User: The target is a TfoX N-terminal domain-containing protein from Haloferax: MSNVRGPNGNDGVSEESRATVETLAAAVWREAASWPAVERTALFGCPSFRANGTLFAVVSEQGLSLTSLSAESRAAVAKRHRVLPFEANGRIVGSWATVDIEPSRITELSDALRASYETACGRKREQ

The starting nanobody, numbered sequentially, is: QVQLQESGGGLVQAGGSLRLSCTTSGFTGLKGSLSWFRQAPGEEREFVGAISLSNGNTYYADSVKGRFTISRDNAKNTFYLQMNSLKTEDTAVYYCAAKELDLRTQQPTTYWGQGTQVTVSS

The predicted pose of the binder on its target:
């Protein structure tokens, strides 16, 4: 475990933030690892999950970002959770549905995670 | 040791049907999935469909939804890919695969068959 500290905790990933990210990523993996064609990888240093090469989830300090949700599935999540766009380097990825959720509550998003996966799994691999 | 054997490939005219079989041995299936993939010459291997063994849910690539159906016969340790309304674009070597999750380590392992050729002529 790297022990990185900034003056106010915002210069980089704090020890607490990294542990929370890793714990959330492990919870996602526990649900998805047995799913067909799923692999765990990294995107910009964040734990990421792909179905046959197509991204369906990213875990960061912002929480769980579901990257392949339909508008209907996003609306369903929004009934019980605050859904935000993903932000990185001053840019907004509005198509990603981000929920700031504790790892212990990941099962509240199990249906949404599966819906994002199913969409990604159906897509033809593009490169 | 997990072993997979595909059969049922062959030549079929467009619009026709074909059923592939995959016989498994050594696969427990306690927490895993059985999948079909395909690879056309000069292309990357492509997901076709799968069945989860924990809940029985099936998953299909968009290109085959409504035309292909996966089913399983547990008594024969065999799972099937029923392919209907075949198109020339479906021509490929078809592979079955078994994914098994080690519950202690959470590490998945995927085992592959040798492949069976499907050729769809116009």
């Amino acid at each position: 475990m790297s022990n990185v500290r900034g003056p106010n905790g915002n210069d980089g990933v704090s020890e607490e933030s990294r542990a929370t990210v890793e714990t959330l990523a492990a919870a996602v993996w526990r649900e998805a690892a047995s799913w067909p064609a799923v692999e765990r990888t990294a995107l910009f240093g964040c734990p990421s999950f792909r179905a046959n090469g197509t991204l369906f989830a990213v875990v960061s300090e912002q929480g769980l970002s579901l990257t392949s949700l339909s508008a209907e599935s996003r609306a369903a999540v929004a009934k019980r959770h605050r859904v935000l766009p993903f932000e990185a380097n001053g840019r907004i990825v509005g198509s990603w549905a981000t929920v700031d959720i504790e790892p212990s509550r990941i099962t509240e998003l199990s249906d949404a995670l599966r819906a994002s996966y199913e969409t990604a799994c159906g897509r033809k691999r593009e490169q | 040791q997990v072993q997979l054997q595909e059969s049922g490939g062959g030549l079929v005219q467009a619009g026709g049907s074909l059923r592939l079989s995959c016989t498994t041995s050594g696969f427990t299936g306690l927490k895993g999935s059985l999948s079909w993939f395909r690879q056309a010459p000069g292309e990357e291997r492509e997901f076709v469909g799968a069945i989860s063994l924990s809940n029985g849910n099936t998953y299909y690539a968009d290109s085959v939804k409504g035309r292909f159906t996966i089913s399983r016969d547990n008594a024969k340790n065999t799972f099937y890919l029923q392919m209907n309304s075949l198109k020339t674009e479906d021509t490929a070597v078809y592979y079955c695969a078994a994914k098994e999750l080690d519950l202690r380590t959470q590490q998945p392992t995927t085992y592959w068959g040798q492949g069976t050729q499907v050729t769809v002529s116009s």

Reply: The structures and binding effects described here are plausible, but they are predictions rather than measurements.

User: The first trial is p.Pro108Leu in the binder's CDR3, where proline rests against target Trp29. What happens?

Reply: The edit is predicted to diminish binding sharply. No reliable bound arrangement emerges, perhaps because leucine is too bulky here.

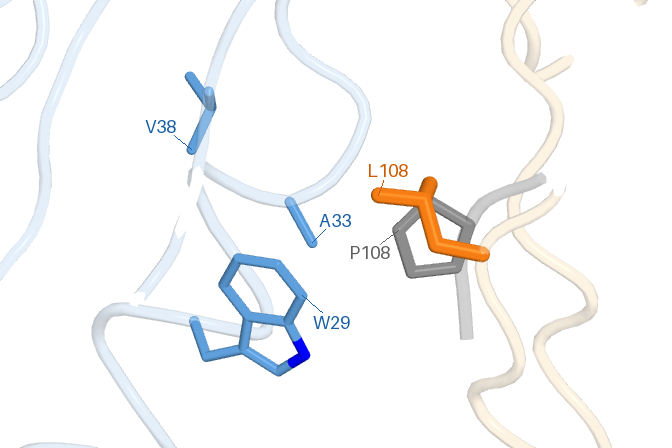
The p.Pro108Leu edit, old side chain gray and new orange, with target Trp29, Ala33 and Val38 in blue. The close-ups each come from a single predicted structure, whose polar contacts are dashed; a bond that most other predictions lack is treated as absent in the text.

User: What about p.Ser33Trp in CDR1? The serine touches target Pro36.

Reply: Predicted binding is greatly diminished, with no convincing complex. The large indole probably cannot fit where serine does.

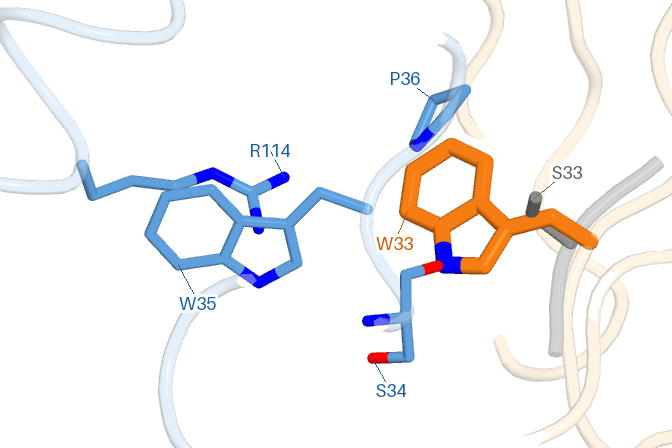
The p.Ser33Trp edit with target Ser34, Trp35, Pro36 and Arg114.

User: In CDR2, p.Tyr59Leu replaces a tyrosine that contacts target Pro36, Tyr117 and Glu118 and hydrogen-bonds to Arg114. How does it fare?

Reply: It is predicted to boost binding, and this design becomes the parent for further edits. Leucine lies against Tyr117, Glu118 and Cys121 on a target helix, while binder Phe47 gains a backbone hydrogen bond to target Asn52. A better hydrophobic fit may outweigh the lost bond to Arg114.

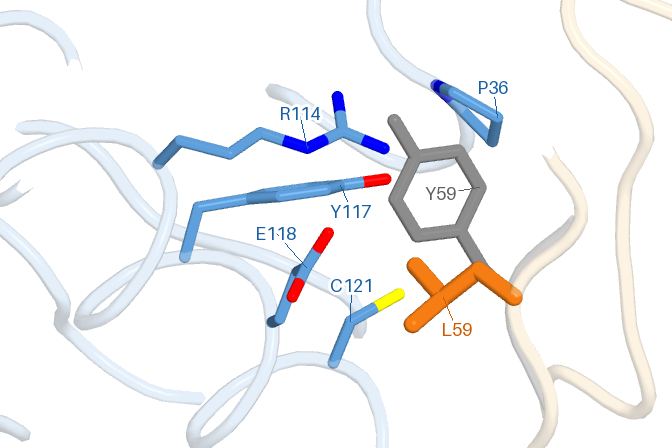
The p.Tyr59Leu edit with target Arg114, Tyr117, Glu118 and Cys121.

User: Next come p.Ser35Val, p.Leu101Gly, p.Gln106Trp and p.Pro108Tyr together. In CDR1, Ser35 grazes target Pro36. In CDR3, Leu101 contacts target Ala33 and Ser34, Gln106 touches target Arg30 and makes a backbone hydrogen bond to Trp29, and Pro108 meets that same tryptophan.

Reply: The combination is expected to diminish binding severely, and its placement on the target is uncertain. Crowding by the new rings is possible, but no single edit can be blamed.

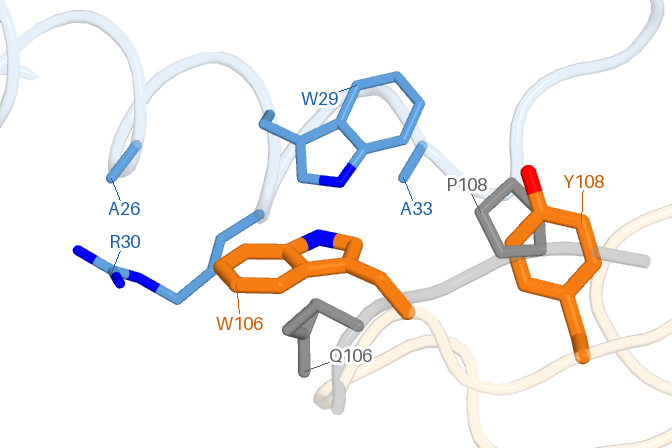
The p.Gln106Trp and p.Pro108Tyr edits, overlaid on the parent's pose, with target Trp29 and Arg30.

User: And p.Lys31Gly, p.Ser52Ala, p.Leu59Tyr and p.Lys99Arg? Binder Lys31 and Ser52 lack steady contacts, and Leu59 sits on the target helix. Lys99 in CDR3 hydrogen-bonds to the target backbone at Ala33, Trp35 and Val38.

Reply: This set is predicted to diminish binding. Glycine brushes target Ser34, alanine makes no lasting contact, and tyrosine resumes its earlier contacts. Arginine misses target Trp35, and binder Phe47 loses its bond to target Asn52. Restoring tyrosine likely contributes, though arginine's effect cannot be separated.

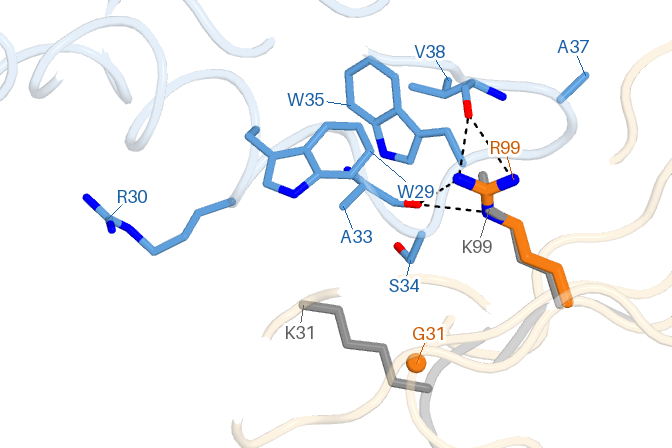
The p.Lys99Arg and p.Lys31Gly edits with target Ala33, Ser34, Trp35 and Val38.

User: What does p.Lys99Leu do alone, replacing that backbone-bonding lysine?

Reply: It strongly diminishes predicted binding, leaving no dependable pose. Leucine's side chain cannot donate hydrogen bonds, which suggests that lysine's ammonium group anchors the binder to the target's carbonyls.

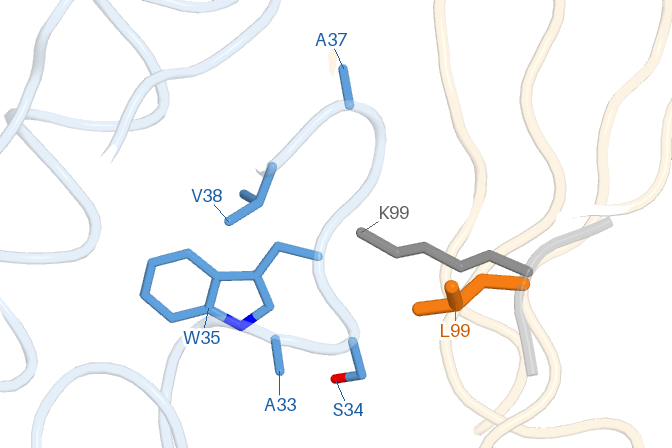
The p.Lys99Leu edit, overlaid on the parent's pose, with target Ala33, Trp35 and Val38.

User: Another trial combines p.Ser33Arg, p.Leu59Gln, p.Leu101Tyr and p.Gln106His. On the target, the old residues respectively touch Pro36; Tyr117, Glu118 and Cys121; Ala33 and Ser34; and Trp29 and Arg30.

Reply: Binding is predicted to diminish steeply, and no trustworthy contacts emerge. Bulk at binder position 33 or polarity at 59 could be responsible, but neither is isolated.

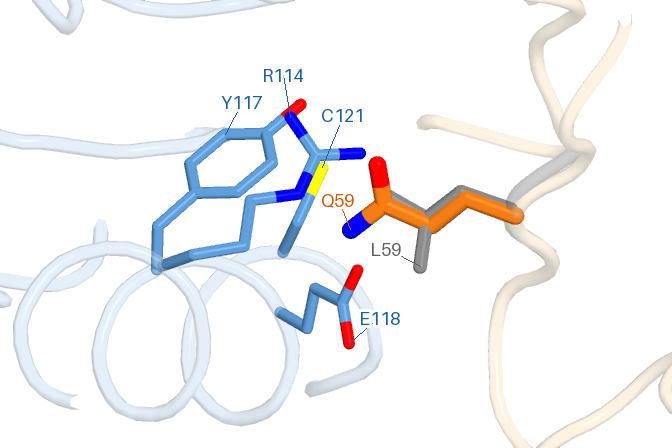
The p.Leu59Gln edit, overlaid on the parent's pose, with target Tyr117, Glu118 and Cys121.

User: How about p.Ser35Ile, where serine only skims target Pro36?

Reply: Modelled binding is diminished. Isoleucine packs against that proline and binder Lys99 gains contact with target Trp35, so the contacts do not explain the loss.

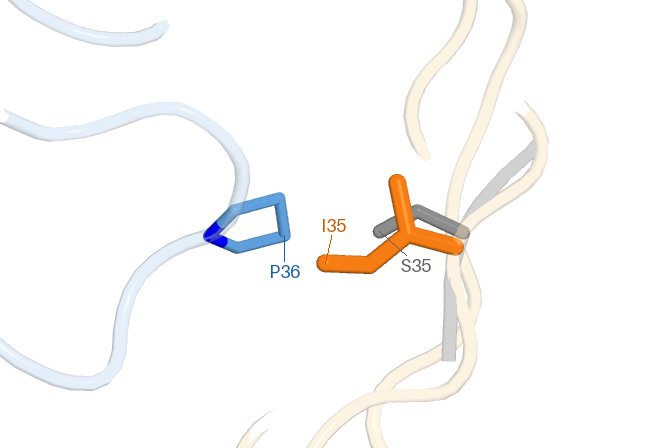
The p.Ser35Ile edit with target Pro36.

User: Consider p.Leu30Ser, p.Gly32Asn, p.Leu101Phe and p.Pro108Ala. In CDR1, Leu30 has no stable contact and Gly32 grazes target Ser34. In CDR3, Leu101 meets target Ala33 and Ser34, and Pro108 meets target Trp29.

Reply: Together they are predicted to boost binding, and all four enter the parent. Phenylalanine keeps leucine's contacts and adds target Trp29 and Arg30, while alanine touches target Trp29 and Ala33. Neither new CDR1 residue makes steady contact. Broader CDR3 packing may explain the gain, though the credit belongs to the set.

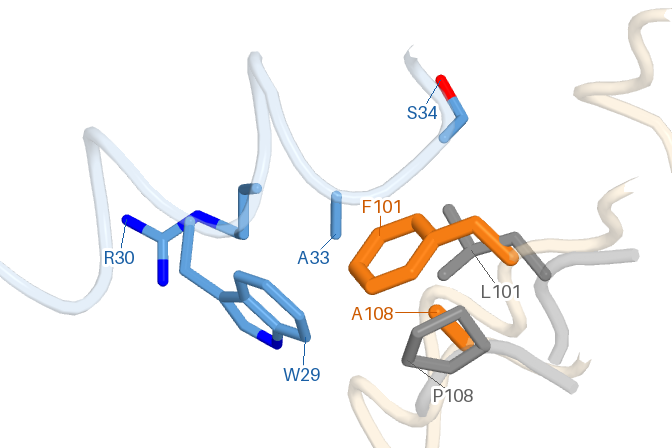
The p.Leu101Phe and p.Pro108Ala edits with target Trp29, Arg30, Ala33 and Ser34.

User: What of p.Ser33Arg, p.Ser35Tyr, p.Leu59Asp and p.Phe101Leu? Binder Ser33 now hydrogen-bonds to target Ser34's backbone and contacts Pro36, which binder Ser35 brushes. The leucine sits on the target helix, and the phenylalanine covers the patch just described.

Reply: These are predicted to diminish binding greatly, with no well-defined complex. Crowding near target Pro36 or a charge replacing leucine might contribute, but the effects are entangled.

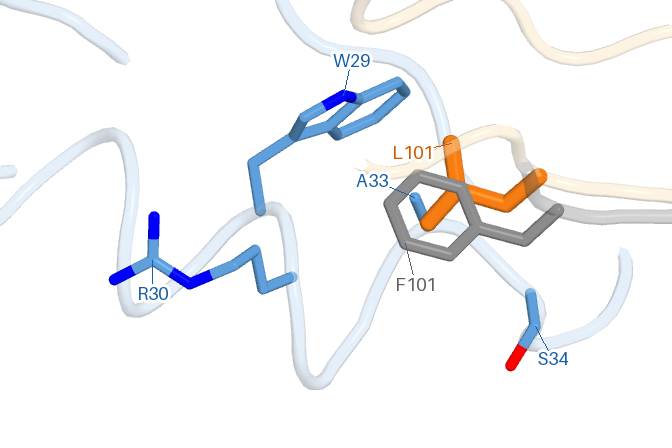
The p.Phe101Leu edit, overlaid on the parent's pose, with target Trp29, Arg30, Ala33 and Ser34.

User: And p.Leu59Ile, at the leucine touching target Tyr117, Glu118 and Cys121?

Reply: Computed binding diminishes sharply. Isoleucine touches the same residues, but binder Phe47 loses its backbone bond to target Asn52. Branching nearer the backbone may disturb the fit, though the contacts hardly explain so large a drop.

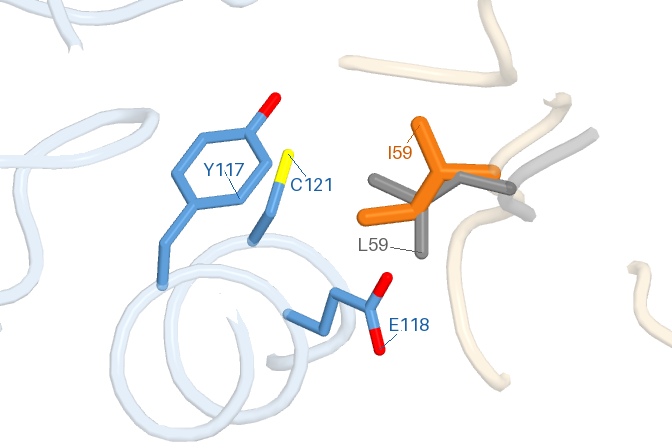
The p.Leu59Ile edit with target Tyr117, Glu118 and Cys121.

User: In CDR2, p.Ser52Glu changes a serine with no consistent target contact. What follows?

Reply: A boost in binding is predicted, and the parent takes on this edit. Glutamate rests on target Pro36 and forms a salt bridge with Arg114, the likely source of the gain. Binder Phe47 adds contact with target Ala37, while binder Ser33 loses its bond to target Ser34, and binder Phe101 leaves target Trp29 and Arg30.

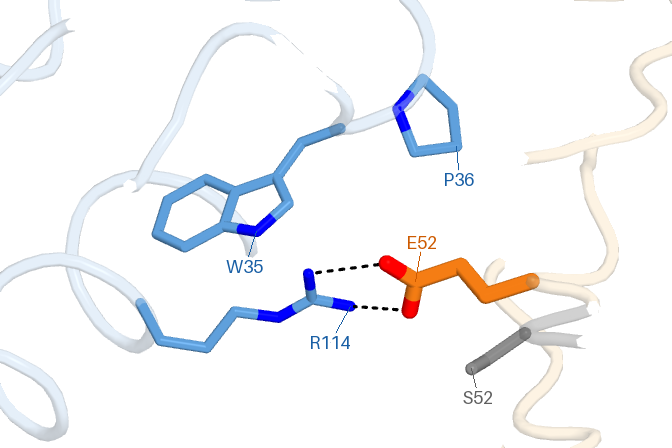
The p.Ser52Glu edit with target Trp35, Pro36 and Arg114.

User: What if p.Glu52Gln replaces that salt-bridging glutamate?

Reply: This is expected to diminish binding. Glutamine only grazes target Trp35 and Arg114, although binder Ser33 regains its bond and binder Phe101 touches target Arg30 again. Glutamine is similar in size but neutral, so the charge appears to matter.

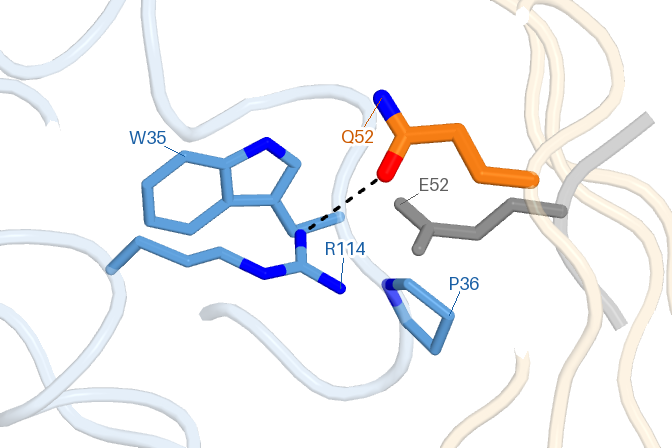
The p.Glu52Gln edit with target Trp35, Pro36 and Arg114.

User: How does p.Lys99Trp fare? The lysine still bonds to the target backbone and also touches target Ser34.

Reply: Predicted binding is severely diminished, and the binder finds no reliable position. A rigid indole probably cannot reproduce lysine's hydrogen bonds.

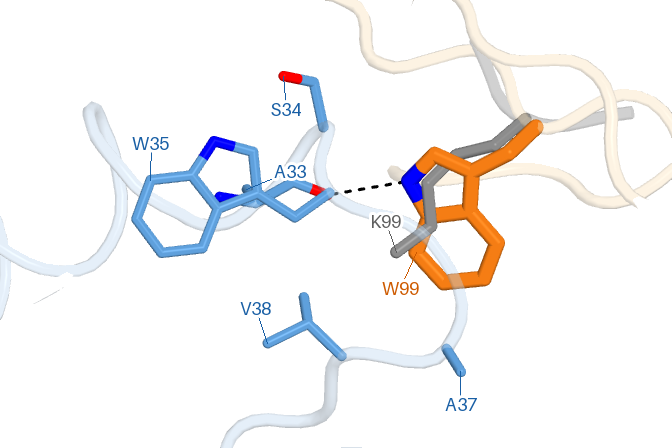
The p.Lys99Trp edit with target Ala33, Trp35 and Val38.

User: And p.Gln106Asp, where glutamine makes a backbone hydrogen bond to target Trp29?

Reply: Binding is predicted to stay essentially unchanged, so the parent keeps glutamine. Aspartate retains the bond and adds packing and a salt bridge with target Arg30. The cost of shedding water from those charges may offset their attraction.

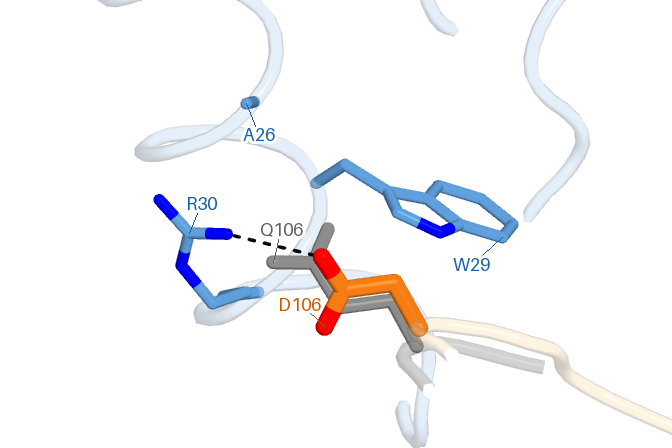
The p.Gln106Asp edit with target Ala26, Trp29 and Arg30.

User: What about p.Leu59Phe, at the leucine against target Tyr117, Glu118 and Cys121?

Reply: It is predicted to diminish binding. The ring reaches target Pro36 and keeps Tyr117 and Cys121 but loses Glu118, while binder Phe47 loses target Ala37. The site seems to favor leucine's particular shape over hydrophobicity alone.

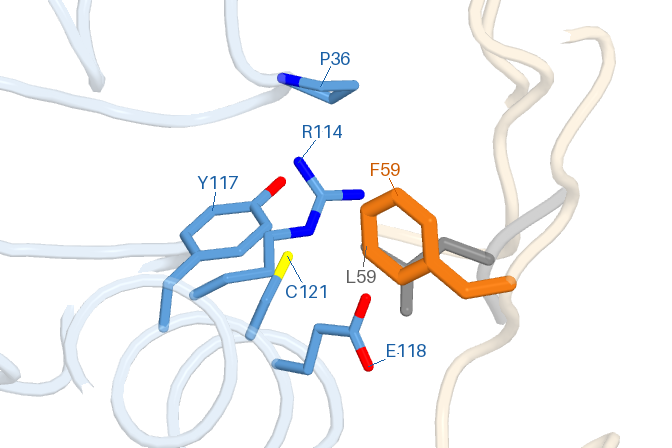
The p.Leu59Phe edit with target Pro36, Tyr117, Glu118 and Cys121.

User: Which design is best overall?

Reply: The current parent carries p.Leu30Ser, p.Gly32Asn, p.Ser52Glu, p.Tyr59Leu, p.Leu101Phe and p.Pro108Ala. Together these are predicted to boost binding greatly over the start, with a confidently modelled interface.

Its sequence is: QVQLQESGGGLVQAGGSLRLSCTTSGFTGSKNSLSWFRQAPGEEREFVGAIELSNGNTLYADSVKGRFTISRDNAKNTFYLQMNSLKTEDTAVYYCAAKEFDLRTQQATTYWGQGTQVTVSS

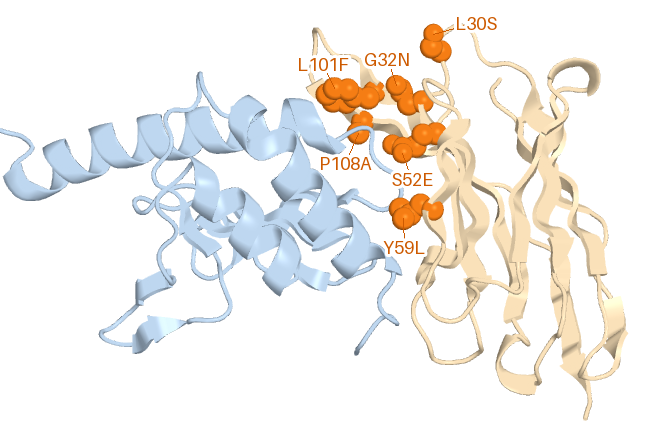
The final complex, target pale blue and binder pale orange, with side chains that differ from the start as orange spheres.

User: What does this target want from a binder?

Reply: The predictions favor lysine at binder position 99 to bond with the target backbone, leucine at 59 against the helix bearing Tyr117 and Cys121, and negatively charged glutamate at 52 facing target Arg114. They also favor small binder residues at 33 and 35 beside target Pro36. Binder Phe101 and Ala108 are supported only as part of a set.

The framework also contributes contacts, though these go untested: binder Phe47 meets target Pro36, Ala37, Asn52 and Cys121, binder Glu44 pairs with target Arg125, and binder Asp62 bonds backbone to backbone with target Gly122.

The predictions argue against bulk at binder positions 33, 35 and 108, hydrophobic replacements at 99, and isoleucine or aromatic rings at 59. An added contact, even a salt bridge, does not always boost predicted binding.